# Mutating an antibody against ribosomal protein eL19

Our target was the large ribosomal subunit protein eL19 domain-containing protein from a Candidatus Bathyarchaeota archaeon.

Target sequence: MSLKNQRRLAASLLGSGESRIWIDPEETTRVESAITRQEIKSLIDSGRIRLLQKKGVSRHLRFLRDKRQLAPVSYKLLLGMSKGGAFRSRSHVDEYVKAHELQRKR

Starting antibody Fv, with heavy (H:) and light (L:) chains each numbered sequentially: VH: EVQLQQSGAELVRPGALVKLSCKASGFTLKNLPMHWVKQRPEQGLEWIGWIFAKYGLIIYDPRFRGKASITADTSSNTAYLQLSSLTSEDAAVYYCATPSPSRMLFMDYWGQGTTLTVSA VL: DIQMTQSPSSLFASLGGKVTITCKASQDISRYLAWFQHKPGKGPRLLIHYASTLQPGIPSRFSGSGSGRDYSFSISNLEPEDIATYYCLQYYSNPTFGGGTKLEIK

Computed backbone of the complex, before any changes:
Amino acid sequence: MSLKNQRRLAASLLGSGESRIWIDPEETTRVESAITRQEIKSLIDSGRIRLLQKKGVSRHLRFLRDKRQLAPVSYKLLLGMSKGGAFRSRSHVDEYVKAHELQRKR
Amino acid sequence: EVQLQQSGAELVRPGALVKLSCKASGFTLKNLPMHWVKQRPEQGLEWIGWIFAKYGLIIYDPRFRGKASITADTSSNTAYLQLSSLTSEDAAVYYCATPSPSRMLFMDYWGQGTTLTVSA
Amino acid sequence: DIQMTQSPSSLFASLGGKVTITCKASQDISRYLAWFQHKPGKGPRLLIHYASTLQPGIPSRFSGSGSGRDYSFSISNLEPEDIATYYCLQYYSNPTFGGGTKLEIK
Repeated sequence: MSLKNQRRLAASLLGSGESRIWIDPEETTRVESAITRQEIKSLIDSGRIRLLQKKGVSRHLRFLRDKRQLAPVSYKLLLGMSKGGAFRSRSHVDEYVKAHELQRKR
Repeated sequence: EVQLQQSGAELVRPGALVKLSCKASGFTLKNLPMHWVKQRPEQGLEWIGWIFAKYGLIIYDPRFRGKASITADTSSNTAYLQLSSLTSEDAAVYYCATPSPSRMLFMDYWGQGTTLTVSA
Repeated sequence: DIQMTQSPSSLFASLGGKVTITCKASQDISRYLAWFQHKPGKGPRLLIHYASTLQPGIPSRFSGSGSGRDYSFSISNLEPEDIATYYCLQYYSNPTFGGGTKLEIK
């Protein structure tokens, strides 16, 4: 699977480097079919392509761990997912944690 | 309906290599963690490791590093456990297990097990 | 890693009776403990998670309790179908199983 051209176009449209482009892992087939700048812009407008806020996500995960909001198993899972490009923002992490019962239980 | 169908029994020689399979149906394998567990009657259950293929994550229990290799083929919706340098201690039943989508930390669904025999 | 000491290793019990199984963790696992039933020829079956929460469809005669390092599991009103080997599993970090308890009916 190659999203090289799509990532390049998105980086151009967003004024960033290609390494900062997040592509929704669940929408890979839809993104692959996008060829024109307008199609890529539509994917950006719909939130399927975004600027990656990787530093903010990793810092947020450490914060949650240090505040005992995540058990070690949850932190390890989420950190690995983050490195694999799963999360677009701090709020996306929070939504995922809630939706999949990953918060530390008391 | 979630199902995990494992490959059939294996008889192998000491020092050989074997690759066991676990085919998922009712869900897309890459979207959930897949665990492997070893069972010997006197030692009970031992967790080997897991793979989350979508994100390229593979984690092993330290006791199985160098022994086990966990992979997945997302096109065939199948996970694999490869065991190398086989000894009599590797003779066991091997299970795959996966969570439900809402509970990523659990082993909700299990395969039927694959019996591995290592002949002298 | 976290070691789980499960006892007893085997039990004999009467139909309609009650049995109790214990697991002790090598460190605080904050109730991140599950109980499994394992019958020959089948994969294990998850009964209880987070120390005391029953899985959907599991009869209330199964129960779990505990905190910190010390956990217990009980079956009341024993039925023939309860003949199995039972395992605890900590999932606070990389999962580890207890040694198992084989339950037999006299």

Every structure and binding outcome here was computed, and none was measured.

## Step 1: H:Met104His and L:Asn94Ser

Our model suggested that H:Met104His with L:Asn94Ser hindered recognition of the target. In CDR-H3, H:Met104 had rested against target His100. Histidine kept that contact and added a hydrogen bond to target Tyr96, while L:94, in CDR-L3, only grazed target Lys76 either way. These contacts did not explain the loss, and the starting design remained the current lead.

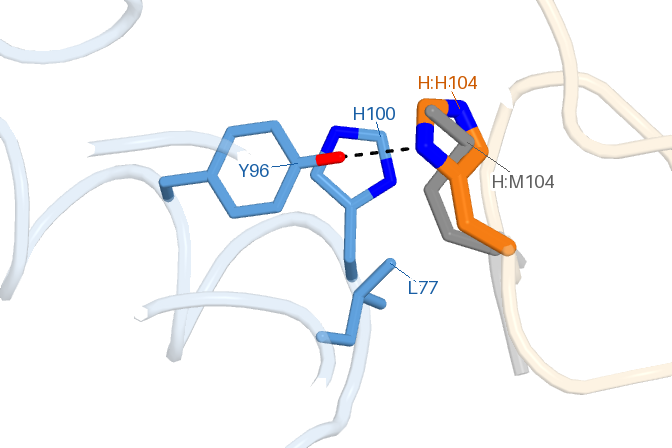
H:Met104His beside target Leu77, Tyr96 and His100, with the old side chain gray, the new one orange and target residues blue. Dashes in these pictures mark polar contacts in a single prediction; the description keeps to bonds found in a majority of the models.

## Step 2: H:Leu105Ser and L:Tyr50Trp

Following H:Leu105Ser and L:Tyr50Trp, the complex was predicted to be far less stable. H:Leu105 had packed against target Val73 and Leu102, and L:Tyr50, in CDR-L2, had hydrogen-bonded to the backbone of target Lys105 and Arg106. The variant could not be placed reliably, so we could only suspect the missing hydrophobic bulk, the missing hydroxyl, or both.

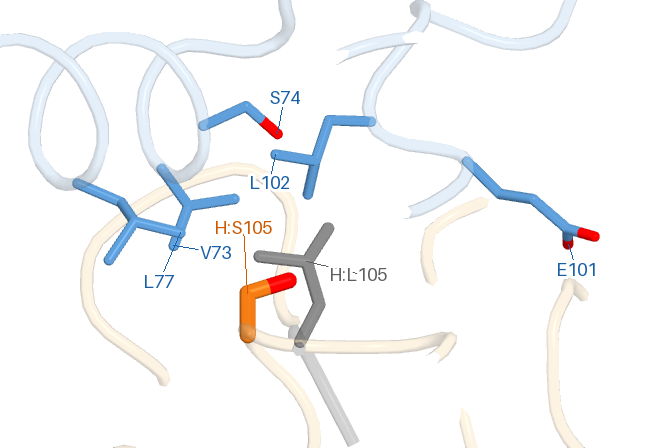
H:Leu105Ser with target Val73, Leu77 and Leu102.

## Step 3: H:Ile59Pro

The H:Ile59Pro variant was expected to keep roughly the affinity of the current lead. This CDR-H2 isoleucine had leaned on target Lys76, whereas proline made no lasting contact. That packing apparently contributed little, and the mutation was not carried forward.

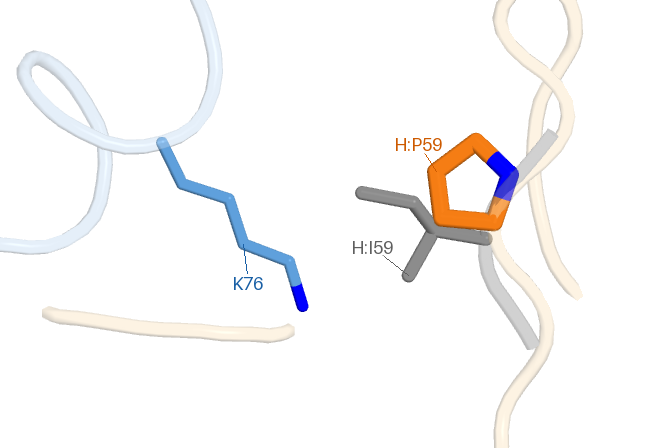
H:Ile59Pro with target Lys76.

## Step 4: L:Tyr32Phe and L:Tyr92Phe

With L:Tyr32Phe and L:Tyr92Phe, the antibody was predicted to bind less avidly. Both rings, in CDR-L1 and CDR-L3 respectively, still packed around target Ala71. But L:32 lost its hydrogen bond to the backbone of target Lys105, and L:92 lost its bond to target Arg104. Since phenylalanine is tyrosine without the hydroxyl, at least one of those hydroxyls probably mattered.

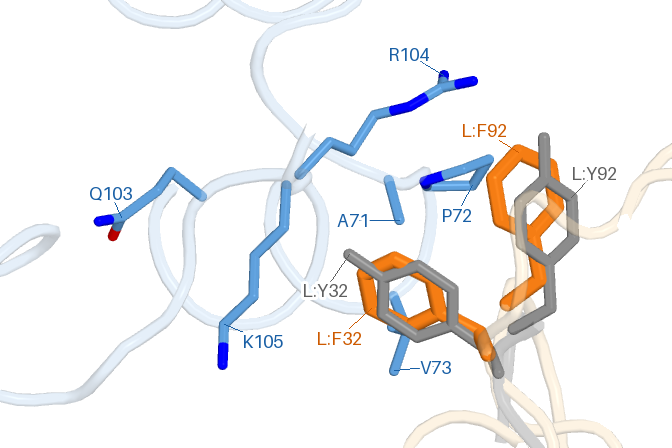
L:Tyr32Phe and L:Tyr92Phe among target Ala71, Pro72, Arg104 and Lys105.

## Step 5: L:Tyr91Asn and L:Tyr92His

All told, the variant with L:Tyr91Asn and L:Tyr92His bound far more weakly in the model. L:Tyr91 had merely brushed target Val73. L:Tyr92 had done much more, covering target Ala71, Pro72 and Arg104 and pairing backbone to backbone with Val73. No dependable pose emerged, but smaller polar side chains may have served this largely nonpolar patch poorly.

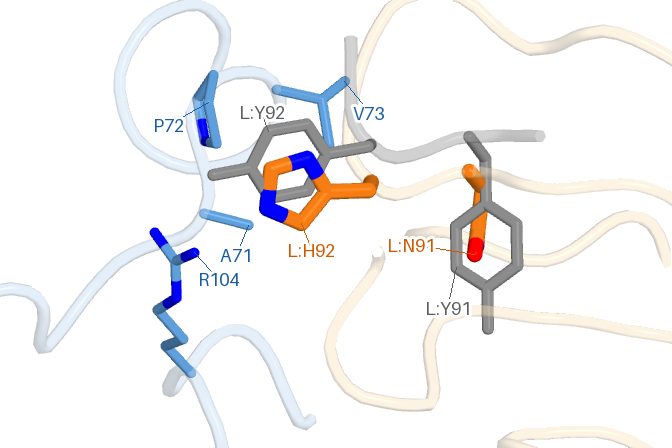
L:Tyr91Asn and L:Tyr92His with target Ala71, Pro72, Val73 and Arg104.

## Step 6: H:Pro101Thr and H:Arg103Pro

The form carrying H:Pro101Thr and H:Arg103Pro was computed to grip the target less tightly. The backbone of H:Pro101 had hydrogen-bonded to target His100, and threonine held no steady contact. H:103 stayed at the fringe of the interface. Proline restricts the backbone, so removing one and adding another may have reshaped CDR-H3.

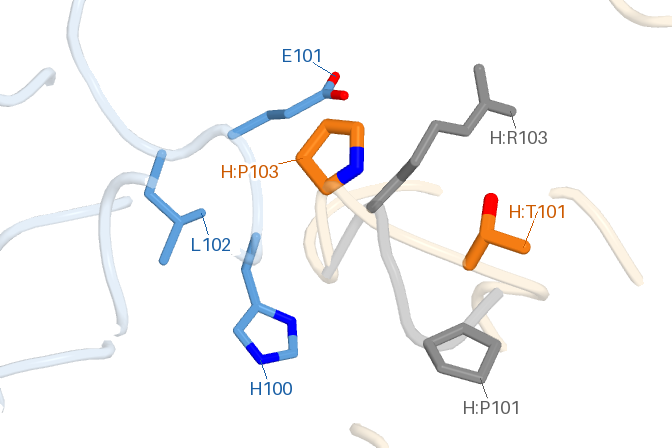
H:Pro101Thr and H:Arg103Pro near target His100, Glu101 and Leu102.

## Step 7: H:Pro101Thr and L:Tyr92Leu

Our model suggested that H:Pro101Thr with L:Tyr92Leu greatly hindered recognition. The bond to target His100 went again. Leucine at L:92 preserved the contacts with target Ala71, Pro72 and Val73, but, lacking ring and hydroxyl, let go of Arg104. The pose also shifted, and L:Tyr50 lost its bond to the backbone of target Lys105. Either mutation could have contributed.

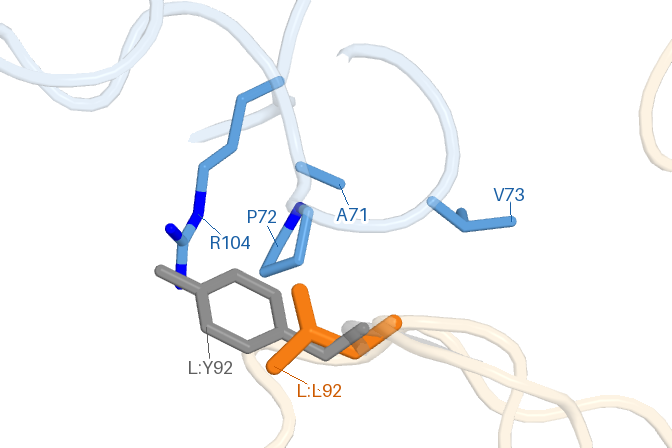
L:Tyr92Leu with target Ala71, Pro72, Val73 and Arg104.

## Step 8: H:Arg103Gly and L:Tyr32Glu

Following H:Arg103Gly and L:Tyr32Glu, the modelled complex was much less stable. H:Arg103 had hardly reached the target, whereas L:Tyr32 had contacted target Ala71 and the Lys105 backbone. An acid might seem suited to the target's basic tail, but glutamate offers no ring for packing, and glycine may have loosened CDR-H3. Without a trustworthy pose, both ideas remained conjecture.

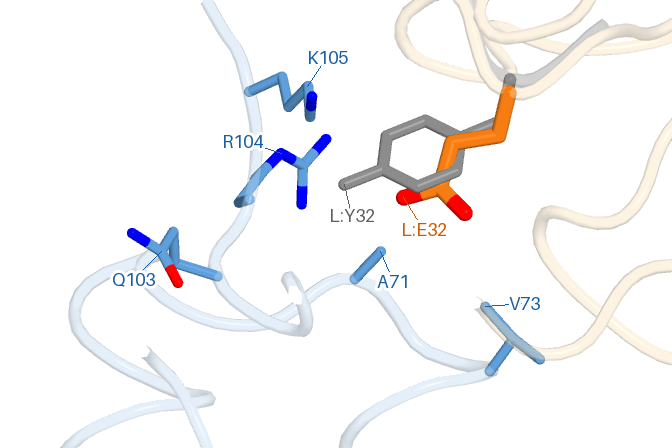
L:Tyr32Glu laid onto the earlier pose, with target Ala71, Arg104 and Lys105.

## Step 9: H:Leu57Gln

The H:Leu57Gln variant was predicted to gain affinity. In CDR-H2, leucine had lain over target Gly80, where the absence of a side chain leaves the helix exposed. Glutamine kept that packing and added a hydrogen bond to the backbone of target Lys76, which leucine's side chain cannot make. H:Trp50 also picked up target Val73. The new bond plausibly explained the gain, and this variant became the current lead.

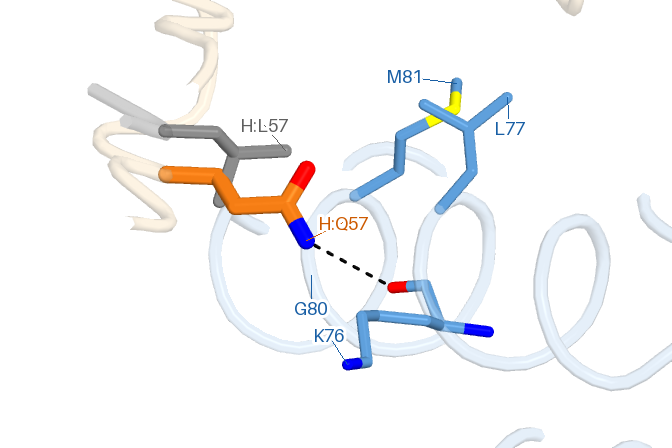
H:Leu57Gln with target Lys76, Leu77, Gly80 and Met81.

## Step 10: H:Pro33Glu and L:Tyr91Phe

With H:Pro33Glu and L:Tyr91Phe, the antibody was expected to bind far less avidly than the current lead. Before and after, H:33 in CDR-H1 only skimmed target Leu77, as L:91 did target Val73. The contacts gave no explanation, although a charge beside a hydrophobic leucine could have been costly.

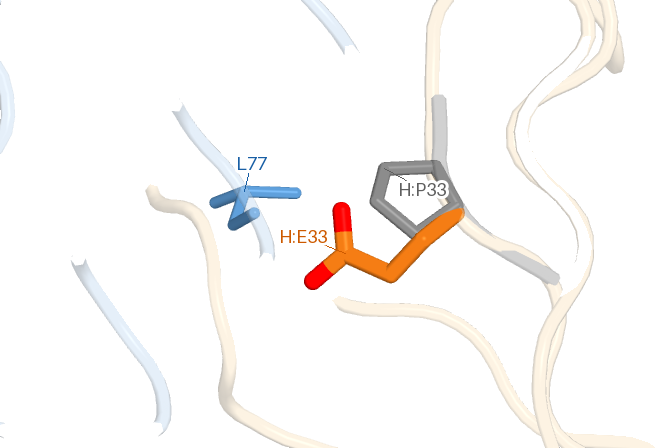
H:Pro33Glu near target Leu77, with the old binder laid onto the new pose.

## Step 11: H:Ile59Leu and L:Tyr92Lys

All told, predicted binding was far weaker with H:Ile59Leu and L:Tyr92Lys. The leucine scarcely reached target Lys76. The lysine lost the tyrosine's hold on target Ala71 and Arg104 and set a positive charge beside that arginine. Since H:59 had tolerated even proline, the lysine seemed the likelier cause, though it was not tested alone.

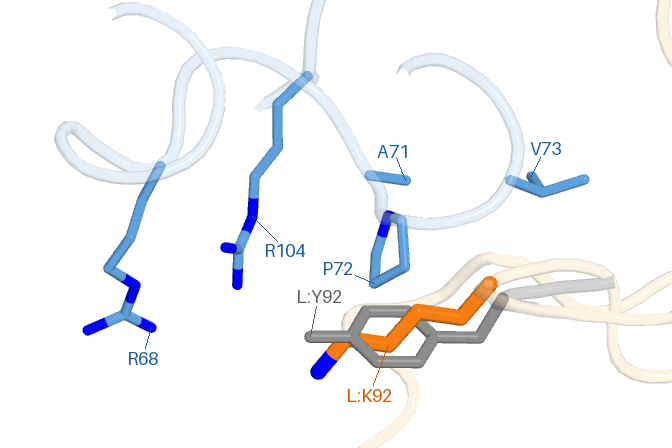
L:Tyr92Lys among target Arg68, Ala71, Pro72 and Arg104.

## Step 12: L:Asn94Asp

The L:Asn94Asp form gripped the target about as tightly in the model. In the current lead, L:Asn94 hydrogen-bonded to target Lys76, and aspartate turned this into a salt bridge. Perhaps the cost of stripping water from the charges offset their attraction. The asparagine stayed.

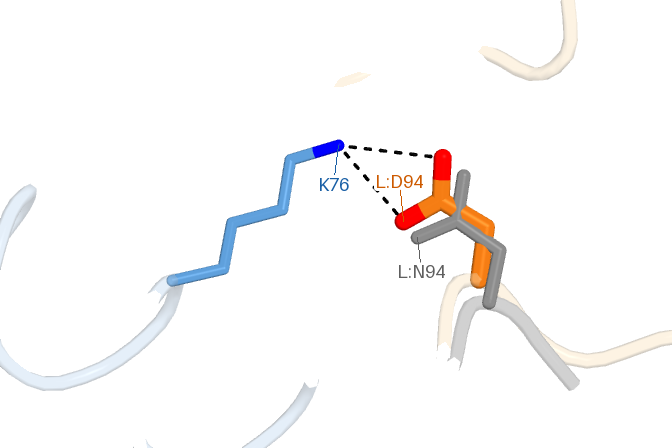
L:Asn94Asp with target Lys76.

## Step 13: L:Ser30Lys and L:Ser93Ile

Our model suggested that L:Ser30Lys with L:Ser93Ile severely hindered recognition. L:Ser30 had hydrogen-bonded to target Arg104, but lysine found no stable partner, possibly repelled by the basic tail. L:Ser93 had lightly touched target Pro72 and Val73, whereas isoleucine met target Glu95, with the antibody in a different pose altogether.

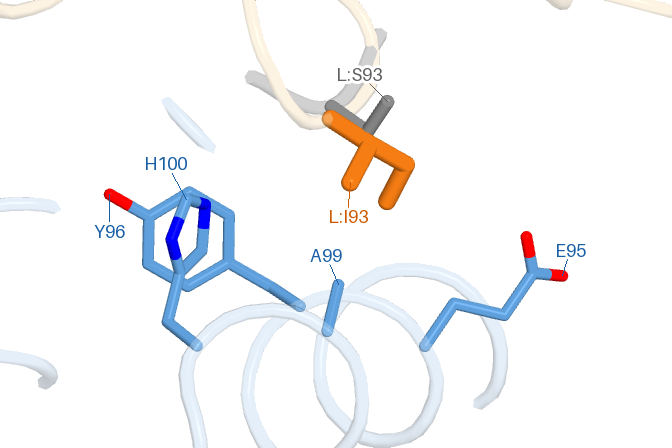
L:Ser93Ile near target Glu95, Tyr96 and His100, with the old binder laid onto the new pose.

## Step 14: H:Met104Leu and L:Ser93Asp

Following H:Met104Leu and L:Ser93Asp, the complex was predicted to be more stable. Where methionine had packed against only target His100, the branched leucine also met Leu77 and Tyr96. Aspartate settled against target Pro72 and formed a salt bridge with Lys76, which H:Ile59 no longer packed against. Broader hydrophobic contact, charge pairing or both may have helped, and the two mutations entered the current lead together.

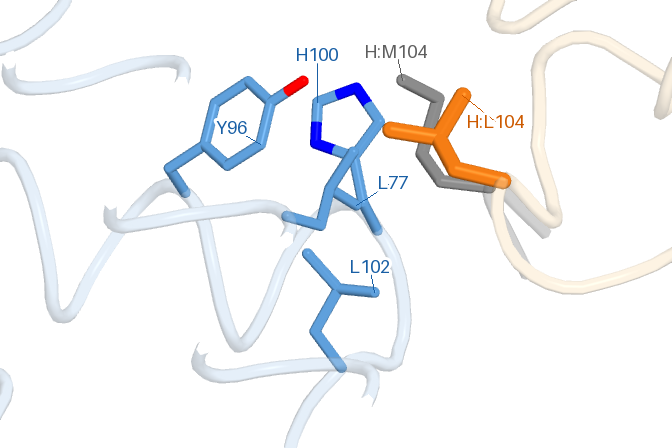
H:Met104Leu among target Leu77, Tyr96, His100 and Leu102.

## Step 15: H:Tyr55Leu and L:Asp93Asn

The variant with H:Tyr55Leu and L:Asp93Asn was expected to lose a great deal of affinity. H:Tyr55, in CDR-H2, had spanned target Met81, Gly84 and Ala86, a surface that leucine might cover less well. Neutral asparagine could not keep the salt bridge to target Lys76. The resulting pose was too uncertain to check either explanation.

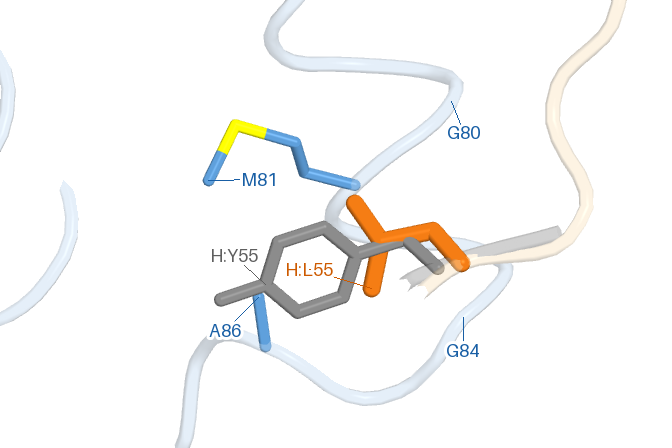
H:Tyr55Leu laid onto the earlier pose, with target Gly80, Met81, Gly84 and Ala86.

## Step 16: L:Arg31Tyr and L:Tyr91Phe

With L:Arg31Tyr and L:Tyr91Phe, the antibody was predicted to bind more avidly. In CDR-L1, L:Arg31 had sat near the like charge of target Arg106. Tyrosine removed that pairing and packed along target Lys105 and Arg106, while L:Phe91 closed onto target Val73. L:Ser30 gained a bond to the backbone of target Lys105, though L:Tyr92 stopped packing against target Arg104.

Both mutations were kept, and neither could take sole credit. Because L:Tyr91Phe was tolerated here, H:Pro33Glu became the stronger suspect in step 10.

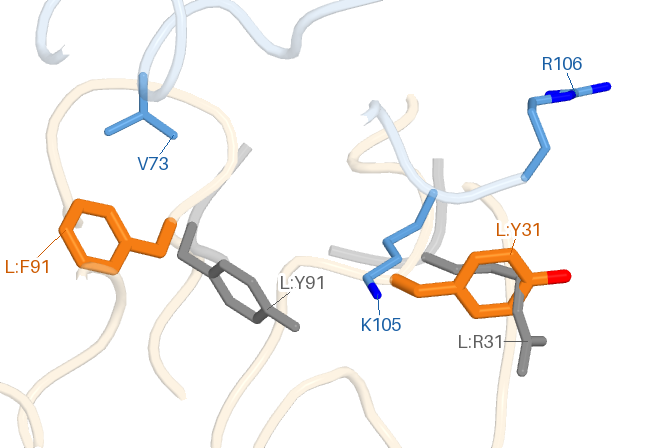
L:Arg31Tyr and L:Tyr91Phe with target Val73, Lys105 and Arg106.

## H:Leu57Gln, H:Met104Leu, L:Arg31Tyr, L:Tyr91Phe and L:Ser93Asp together

The best design carried these five mutations. Its interface was modelled with confidence, and its predicted binding was far better than at the start.

Final sequence: VH: EVQLQQSGAELVRPGALVKLSCKASGFTLKNLPMHWVKQRPEQGLEWIGWIFAKYGQIIYDPRFRGKASITADTSSNTAYLQLSSLTSEDAAVYYCATPSPSRLLFMDYWGQGTTLTVSA VL: DIQMTQSPSSLFASLGGKVTITCKASQDISYYLAWFQHKPGKGPRLLIHYASTLQPGIPSRFSGSGSGRDYSFSISNLEPEDIATYYCLQFYDNPTFGGGTKLEIK

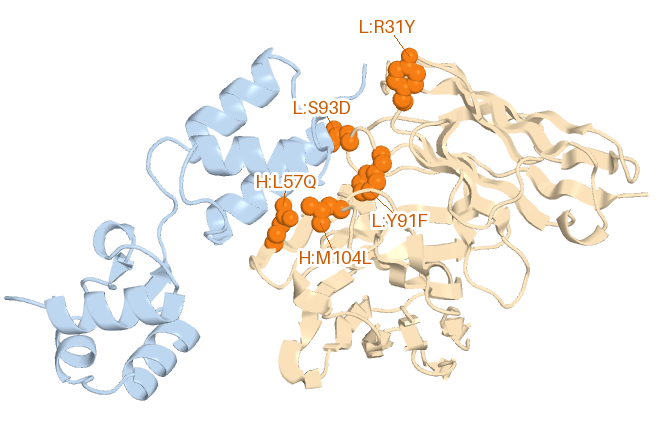
The whole final complex, with the target pale blue, the binder pale orange and side chains that differ from the start as orange spheres.

So what did this target want? Along its helix from Val73 to Gly84, the predictions favored hydrophobic and aromatic cover, supplied by H:Trp50, H:Phe52, H:Tyr55, H:Leu104, H:Leu105 and L:Phe91, although the first two were never varied. Around target Lys76 they favored polar partners: H:Gln57 for the backbone, and L:Asp93 and L:Asn94 nearby. An acid at L:94 brought no clear benefit.

Along the target's basic tail, from Arg104 to Arg106, they favored a small hydrogen-bonding serine at L:30 and tyrosines at L:31, L:32, L:50 and L:92, offering rings for packing and hydroxyls for bonding.

The warnings came from paired mutations and were therefore less certain. The predictions argued against positive charge facing that tail, replacing the tyrosines at L:32 and L:92, polar side chains at H:104 and H:105, an acid beside target Leu77, and disturbing H:Pro101.